Binder substitutions at the surface of a Streptomyces RidA family protein

The starting design was a 67-residue minibinder that laid a strand and two helices against its target, a RidA family protein from Streptomyces.

Target sequence: MTVVEFEDGTTGQLSGDFRRRKADSGPERNPTDCHPPERGALMNSFPHFRPTVNAGDLVAISGQIGLADGRLVDGGAAEQTEQTLANLLTVLETAGLAASDVVKVNIYLTTMEDYAAFNERYNAFFGSEAPPARTCVAVHELPFGALVELEAWARRG

Starting binder: GQTITVTIRGKSLDAQVAALAAAIEEVRKAMAEDPEVTPEFRVRAETELQKAYLELDRQRIQEKLAQ

Predicted starting complex, target first:
């Protein structure tokens, strides 16, 4: 059981209550639910991929962007990074993995002006004890006009 | 069963988010050093704490947008 308490006497019980507290907002919070729709007239152009693929002890994890409810979240890099990490956490949880199981990340930003806002949330998410190996680059553009994309490899065990 | 309690101190969302991030890092270290922590418990506890962090950060971001 995990309990979060605030200095002013505010508390939240995390483990016992979390079965009912999924991420707030919108039923389509997980980009892994992005399946080919009934758009049959358009060339079958939807890409084929899985959220995770096992490769021995390693797990390849599809790139995540800040989608919620089928749309990029409003705002800039801070908001999109928060949602990107929330989506990554959902994929990890579904695979029975945690952030500390991630061994490599590749990070794609559309401008290095967003580097500080991204790093603030990234550093909290992965911690300093055993962070993954990391590559971060700027790219010309990302799918859906995203500002941030993160892909990962994790290790089971 | 095993229980982890994290106490957050701070009067602003900025302070609370920073405190939660620091507490999560300390919990990760403690679990890595404790041989009685099962892999299943580690994954569950870390995931629950990360969900709490992201939720609190979302509230912080929303508070700043309203200003």
């Amino acid at each position: 059981m995990t309990v979060v308490e605030f200095e002013d006497g505010t508390t939240g019980q995390l483990s016992g209550d979390f079965r009912r507290r999924k991420a707030d907002s919108g039923p389509e919070r997980n980009p892994t639910d992005c399946h080919p729709p009934e758009r049959g007239a358009l060339m079958n152009s939807f890409p084929h991929f899985r959220p995770t693929v096992n490769a021995g002890d390693l797990v390849a994890i599809s790139g995540q962007i800040g989608l919620a409810d089928g749309r990029l979240v409003d705002g800039g890099a801070a908001e999109q990074t928060e949602q990107t990490l929330a989506n990554l956490l959902t994929v990890l949880e579904t695979a029975g993995l945690a952030a500390s199981d991630v061994v490599k990340v590749n990070i794609y930003l559309t401008t290095m002006e967003d580097y500080a806002a991204f790093n603030e949330r990234y550093n909290a998410f992965f911690g300093s004890e055993a962070p993954p190996a990391r590559t971060c680059v700027a790219v010309h553009e990302l799918p859906f006009g995203a500002l941030v994309e993160l892909e990962a490899w994790a290790r089971r065990g | 069963g095993q229980t982890i309690t994290v106490t957050i101190r701070g009067k602003s969302l900025d302070a609370q988010v920073a405190a939660l991030a620091a507490a999560i890092e300390e919990v990760r270290k403690a679990m890595a050093e404790d041989p009685e922590v099962t892999p299943e418990f580690r994954v569950r506890a870390e995931t629950e704490l990360q969900k709490a962090y992201l939720e609190l950060d979302r509230q912080r971001i929303q508070e700043k947008l309203a200003q």

Every structure here, and every judgment that binding rose, fell or held steady, came from computation rather than measurement. The binder's strand paired with the target's N-terminal strand through backbone hydrogen bonds. Its first helix lay against target residues A124 to S128, while its second ran along the target helix carrying E82, L89 and E93. Below, target residues are always marked as such, and all others belong to the binder. Each variant was made from the template, the best design up to that point.

Q16->A + E48->D was predicted to be deleterious. In the starting design, Q16 rested on target F6, and E48 on target L14 and F18. Shorter side chains may have covered these nonpolar residues less well, but the variant could not be placed reliably enough to tell.

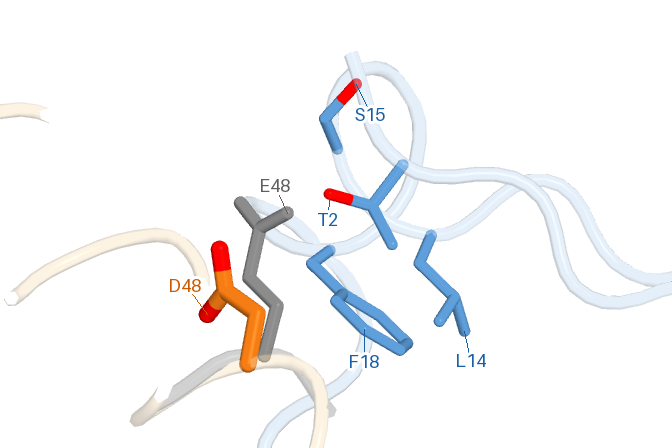
E48->D overlaid on the template pose near target L14 and F18, with the old side chain gray, the new one orange and target residues blue. Throughout, dashed lines are the polar contacts of just the one model drawn; the text counts only contacts that most of the models share.

With R42->L + L54->A, predicted affinity decreased sharply. R42 had formed a hydrogen bond with target S100 and a salt bridge with target D101, while L54 lay against target L85 and A86. No dependable pose emerged. Leucine cannot replace those polar bonds and alanine fills less space, so either substitution could have been responsible.

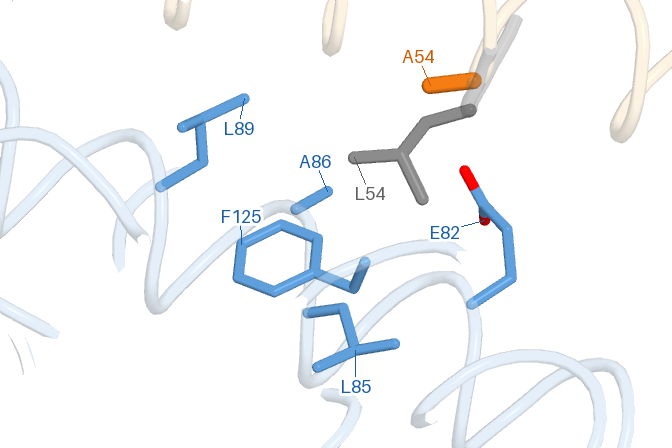
L54->A superimposed on the template pose beside target L85, A86, L89 and F125.

Computed binding went up with I4->V + E25->D + Q62->K. E25 had hydrogen-bonded to target S128. D25 kept that bond, added another to the same residue's backbone and touched target G127, suggesting that a shorter acid suited this loop. V4 retained backbone pairing with target V3 but not target M1, and position 62 had no lasting contact before or after. Elsewhere, T7 and A52 lost their packing. No single substitution could be credited, and all three entered the template.

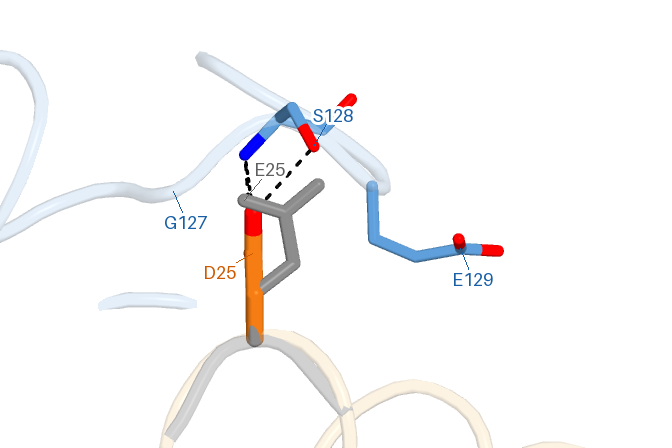
E25->D beside target G127, S128 and E129, with the old binder overlaid on the new pose.

Q2->L + T3->S + S12->T was predicted to be strongly deleterious. Q2 had paired with target M1 through its backbone, T3 had only grazed target M1 and V3, and S12 had no steady partner. The variant's placement was uncertain, and these contacts did not explain the loss.

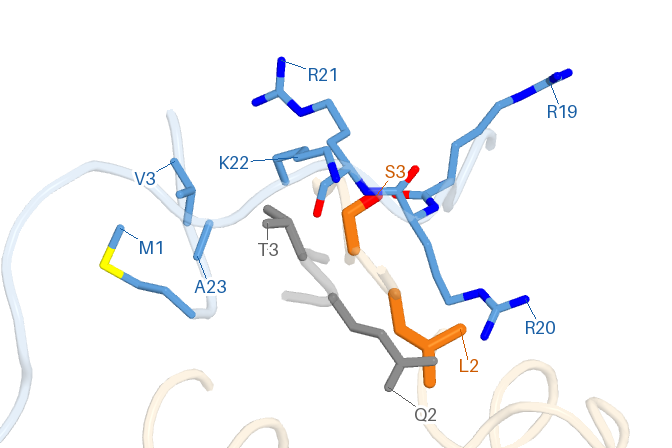
Q2->L + T3->S overlaid on the template pose near target M1, V3 and R19 to A23.

For R28->N + E46->N, computed binding went far down. R28 had hydrogen-bonded to the backbone of target F125 and F126, and E46 to the backbone of target A99 and S100 and to that serine's side chain. Although no reliable pose was available, asparagine was plausibly too short to reach these partners, and it also removed both charges.

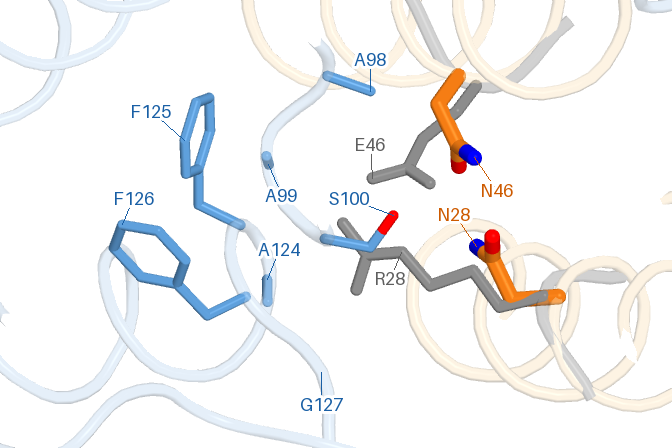
R28->N + E46->N laid onto the template pose among target A98 to S100 and A124 to G127.

Q2->L + V6->I greatly decreased predicted affinity. Both original residues had made backbone hydrogen bonds, Q2 with target M1 and V6 with target V3 and E5. Such bonds do not directly involve side chains, so with no trustworthy model of the variant complex, the cause remained unclear.

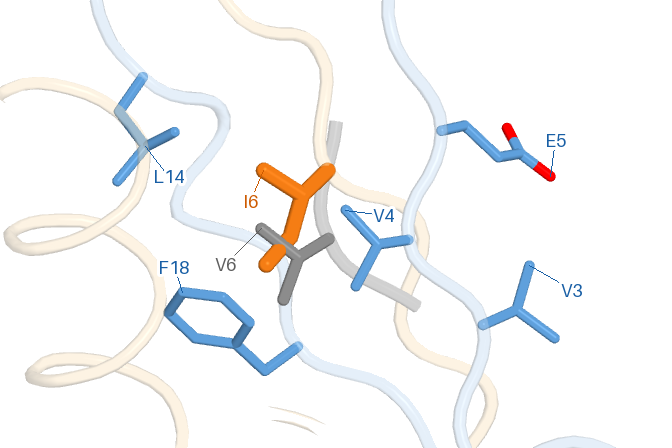
V6->I overlaid on the template pose near target V3, V4, E5, L14 and F18.

A23->Y + Y53->A was predicted to be highly deleterious. A23 had made no stable target contact, whereas Y53 leaned on target A124. The variant found no convincing position. Removing the aromatic ring at 53 may have cost packing, or adding one at 23 may have caused crowding.

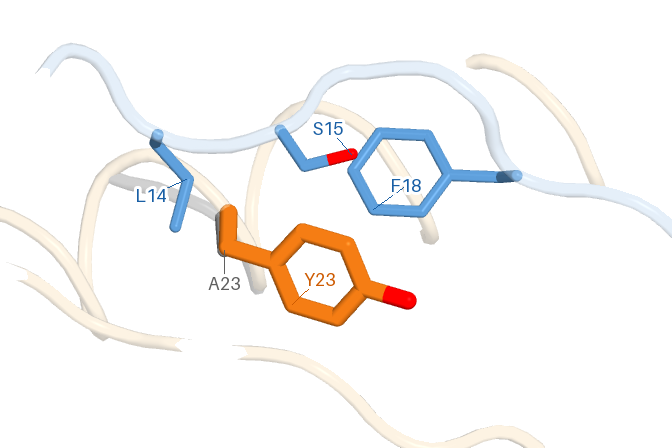
A23->Y superimposed on the template pose near target L14, S15 and F18.

With A23->V + Q50->V, predicted affinity increased. Position 23 still had no steady partner. Q50 had touched target L89 and F125 and hydrogen-bonded to the latter's backbone. V50 kept the packing without that bond, and R28 also lost its bond to the backbone of target F126. A compact nonpolar side chain may have suited this hydrophobic patch well enough to outweigh both losses. The pair was carried into the template.

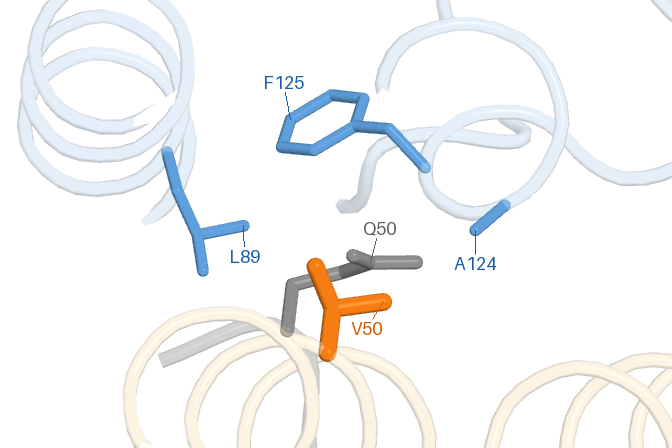
Q50->V beside target L89, A124 and F125.

D25->Q + E46->Q + L54->H sent computed binding steeply down. D25 and E46 had hydrogen-bonded to target S128 and S100 respectively, and L54 had nestled against target L85, A86 and F125. The new contacts could not be established. Neutral amides generally accept hydrogen bonds less strongly than carboxylates, and histidine is more polar than leucine, so any of the three could have contributed.

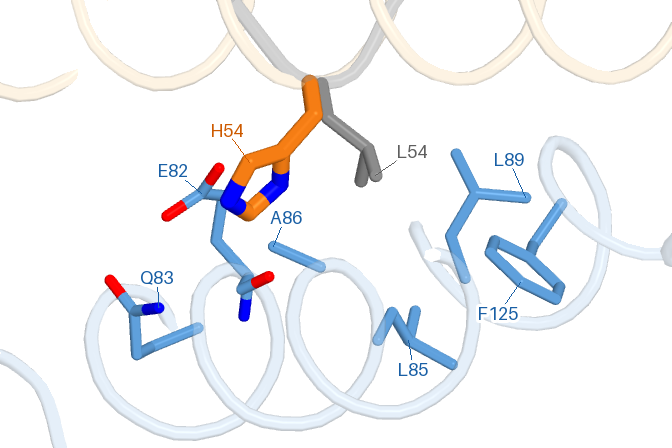
L54->H laid onto the template pose near target E82, L85, A86 and F125.

T47->S + V50->A brought a large decrease in predicted affinity. T47 had contacted target L89 and E93, and V50 target L89 and F125. The variant had no secure pose, but both substitutions removed carbon from around the same target leucine, probably leaving it poorly covered.

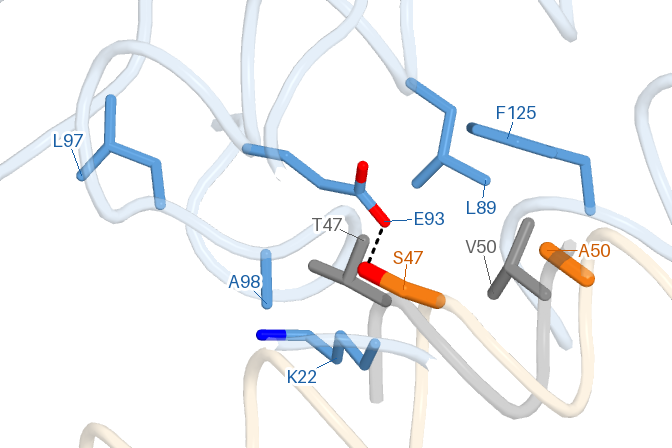
T47->S + V50->A with target L89, E93, L97 and F125.

T3->W + D25->K was predicted to be severely deleterious. T3 had only brushed target M1, whereas W3 packed against target V3. K25 scarcely reached target S128 and lacked the aspartate's hydrogen bonds. The binder shifted, losing the backbone pairing of V6 with target V3 and E5, and of I8 with target E5. The added packing apparently could not make up for a disturbed strand and loop.

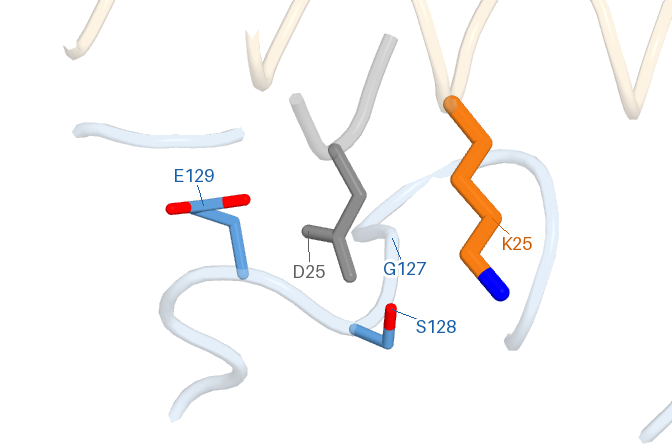
D25->K beside target G127, S128 and E129.

After L54->Y + R58->N, computed binding went down sharply. L54 had sat against target L85, A86 and F125, and R58 had formed a salt bridge with target E82. The variant could not be positioned with confidence. Tyrosine may have been too large for the site, and asparagine could not supply the positive charge.

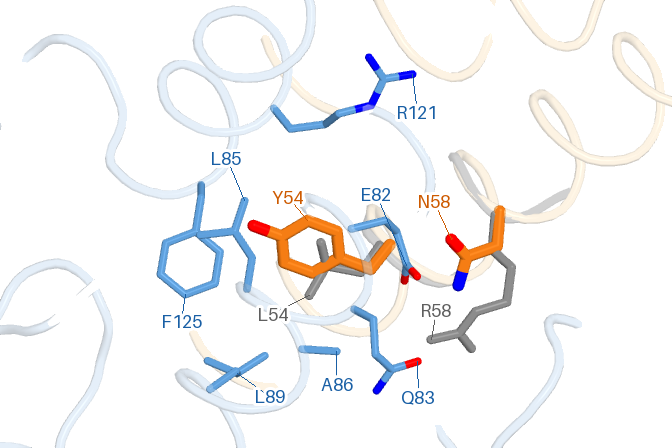
L54->Y + R58->N overlaid on the template pose near target E82, Q83, L85, A86 and F125.

D57->S + L65->A was predicted to be roughly neutral. Position 57 traded a salt bridge with target R121 for a hydrogen bond to target E82, and position 65 lost a faint contact with target E79. Elsewhere, T7, E48 and R58 gained contacts, while R9 lost a salt bridge with target E7. These changes may have balanced out, and the template stayed as it was.

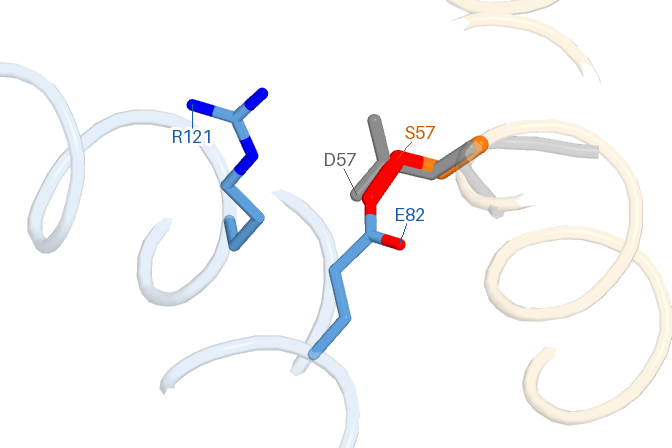
D57->S with target E82 and R121.

T3->S + V23->A was predicted to be beneficial. S3 settled against target M1, which threonine had only skimmed, while position 23 again lacked a steady contact. Closer packing at the strand's end was a possible reason, although restoring alanine might also have favored the binder's helix. This variant became the template. It suggested that serine alone had not caused the earlier loss with Q2->L + T3->S + S12->T.

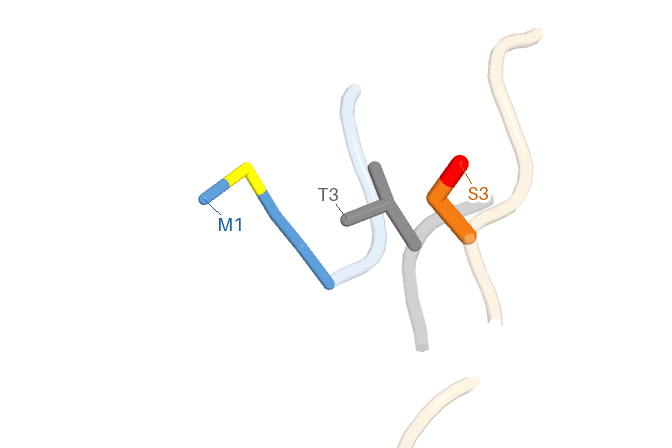
T3->S beside target M1.

With Q2->L + V50->L + L65->A, predicted affinity decreased greatly. L50 still touched target L89 and F125, but L2 lost the backbone bond to target M1, and A65 no longer grazed target E79. The binder moved, S3 lost its packing, and D25 lost its packing and backbone bond with target S128. The larger side chain at 50 may have displaced the binder, although Q2->L was also suspect, since every variant containing it fared badly.

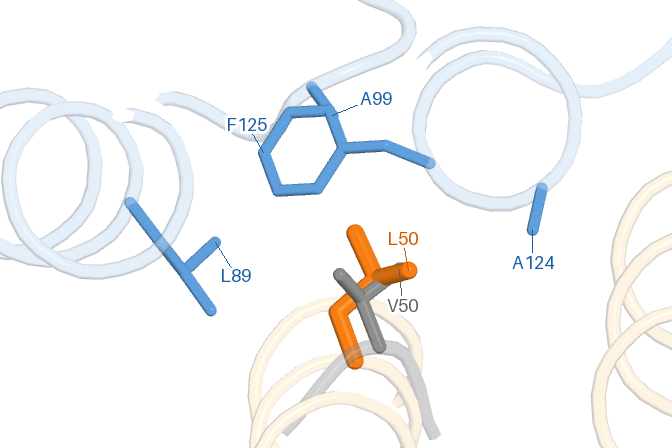
V50->L among target L89, A99, A124 and F125.

R28->K + D57->T drove computed binding far down. R28 had bonded to the backbone of target A124 and F125 and rested on target F126, while D57 paired with target R121. No reliable pose was obtained. Because losing that salt bridge had been tolerated with serine, a likely cause was lysine's inability to match arginine's spread of hydrogen bonds, though threonine could also have strained the helix.

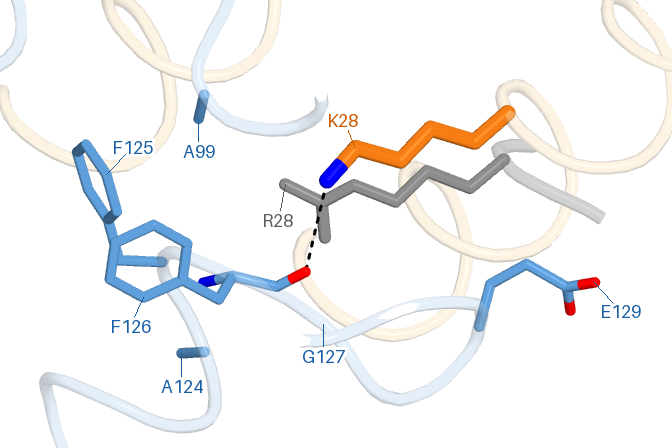
R28->K near target A124, F125, F126 and G127.

The best design overall carried T3->S + I4->V + E25->D + Q50->V + Q62->K. Its predicted affinity was far above that of the start, and its interface was modelled with confidence.

Final binder: GQSVTVTIRGKSLDAQVAALAAAIDEVRKAMAEDPEVTPEFRVRAETELVKAYLELDRQRIKEKLAQ

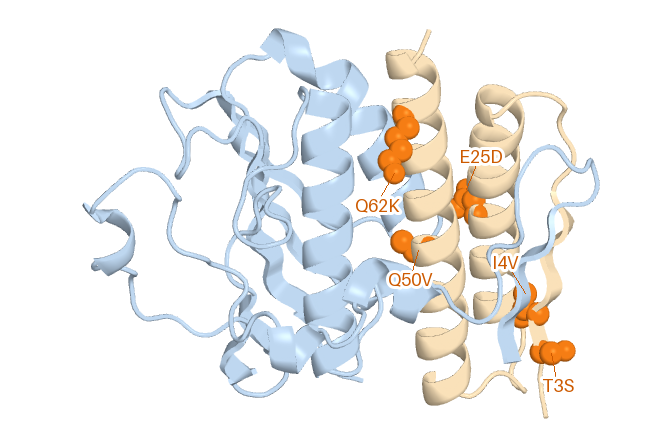
The whole final complex, with the target pale blue, the binder pale orange and side chains that differ from the start as orange spheres.

For this target, the predictions favored a binder whose backbone at positions 2, 4, 6 and 8 paired with target M1, V3 and E5, with a small serine at 3. Along the second helix they favored modestly sized side chains, T47, V50 and L54, over the hydrophobic patch of target L85, A86, L89 and F125. Polar anchors surrounded that patch: a short acid at 25 for target S128, arginine at 28 for the backbone around target F125, R42 and E46 for target D101 and S100, and R58 for target E82. Positions 57 and 65 tolerated serine and alanine together.

The predictions disfavored shrinking or enlarging the residues on the hydrophobic patch, neutralizing or reversing the anchors' charges, exchanging R28 for lysine, and placing leucine at 2 or bulkier residues in the strand. Since substitutions always came in groups, each preference at a single position remained an inference.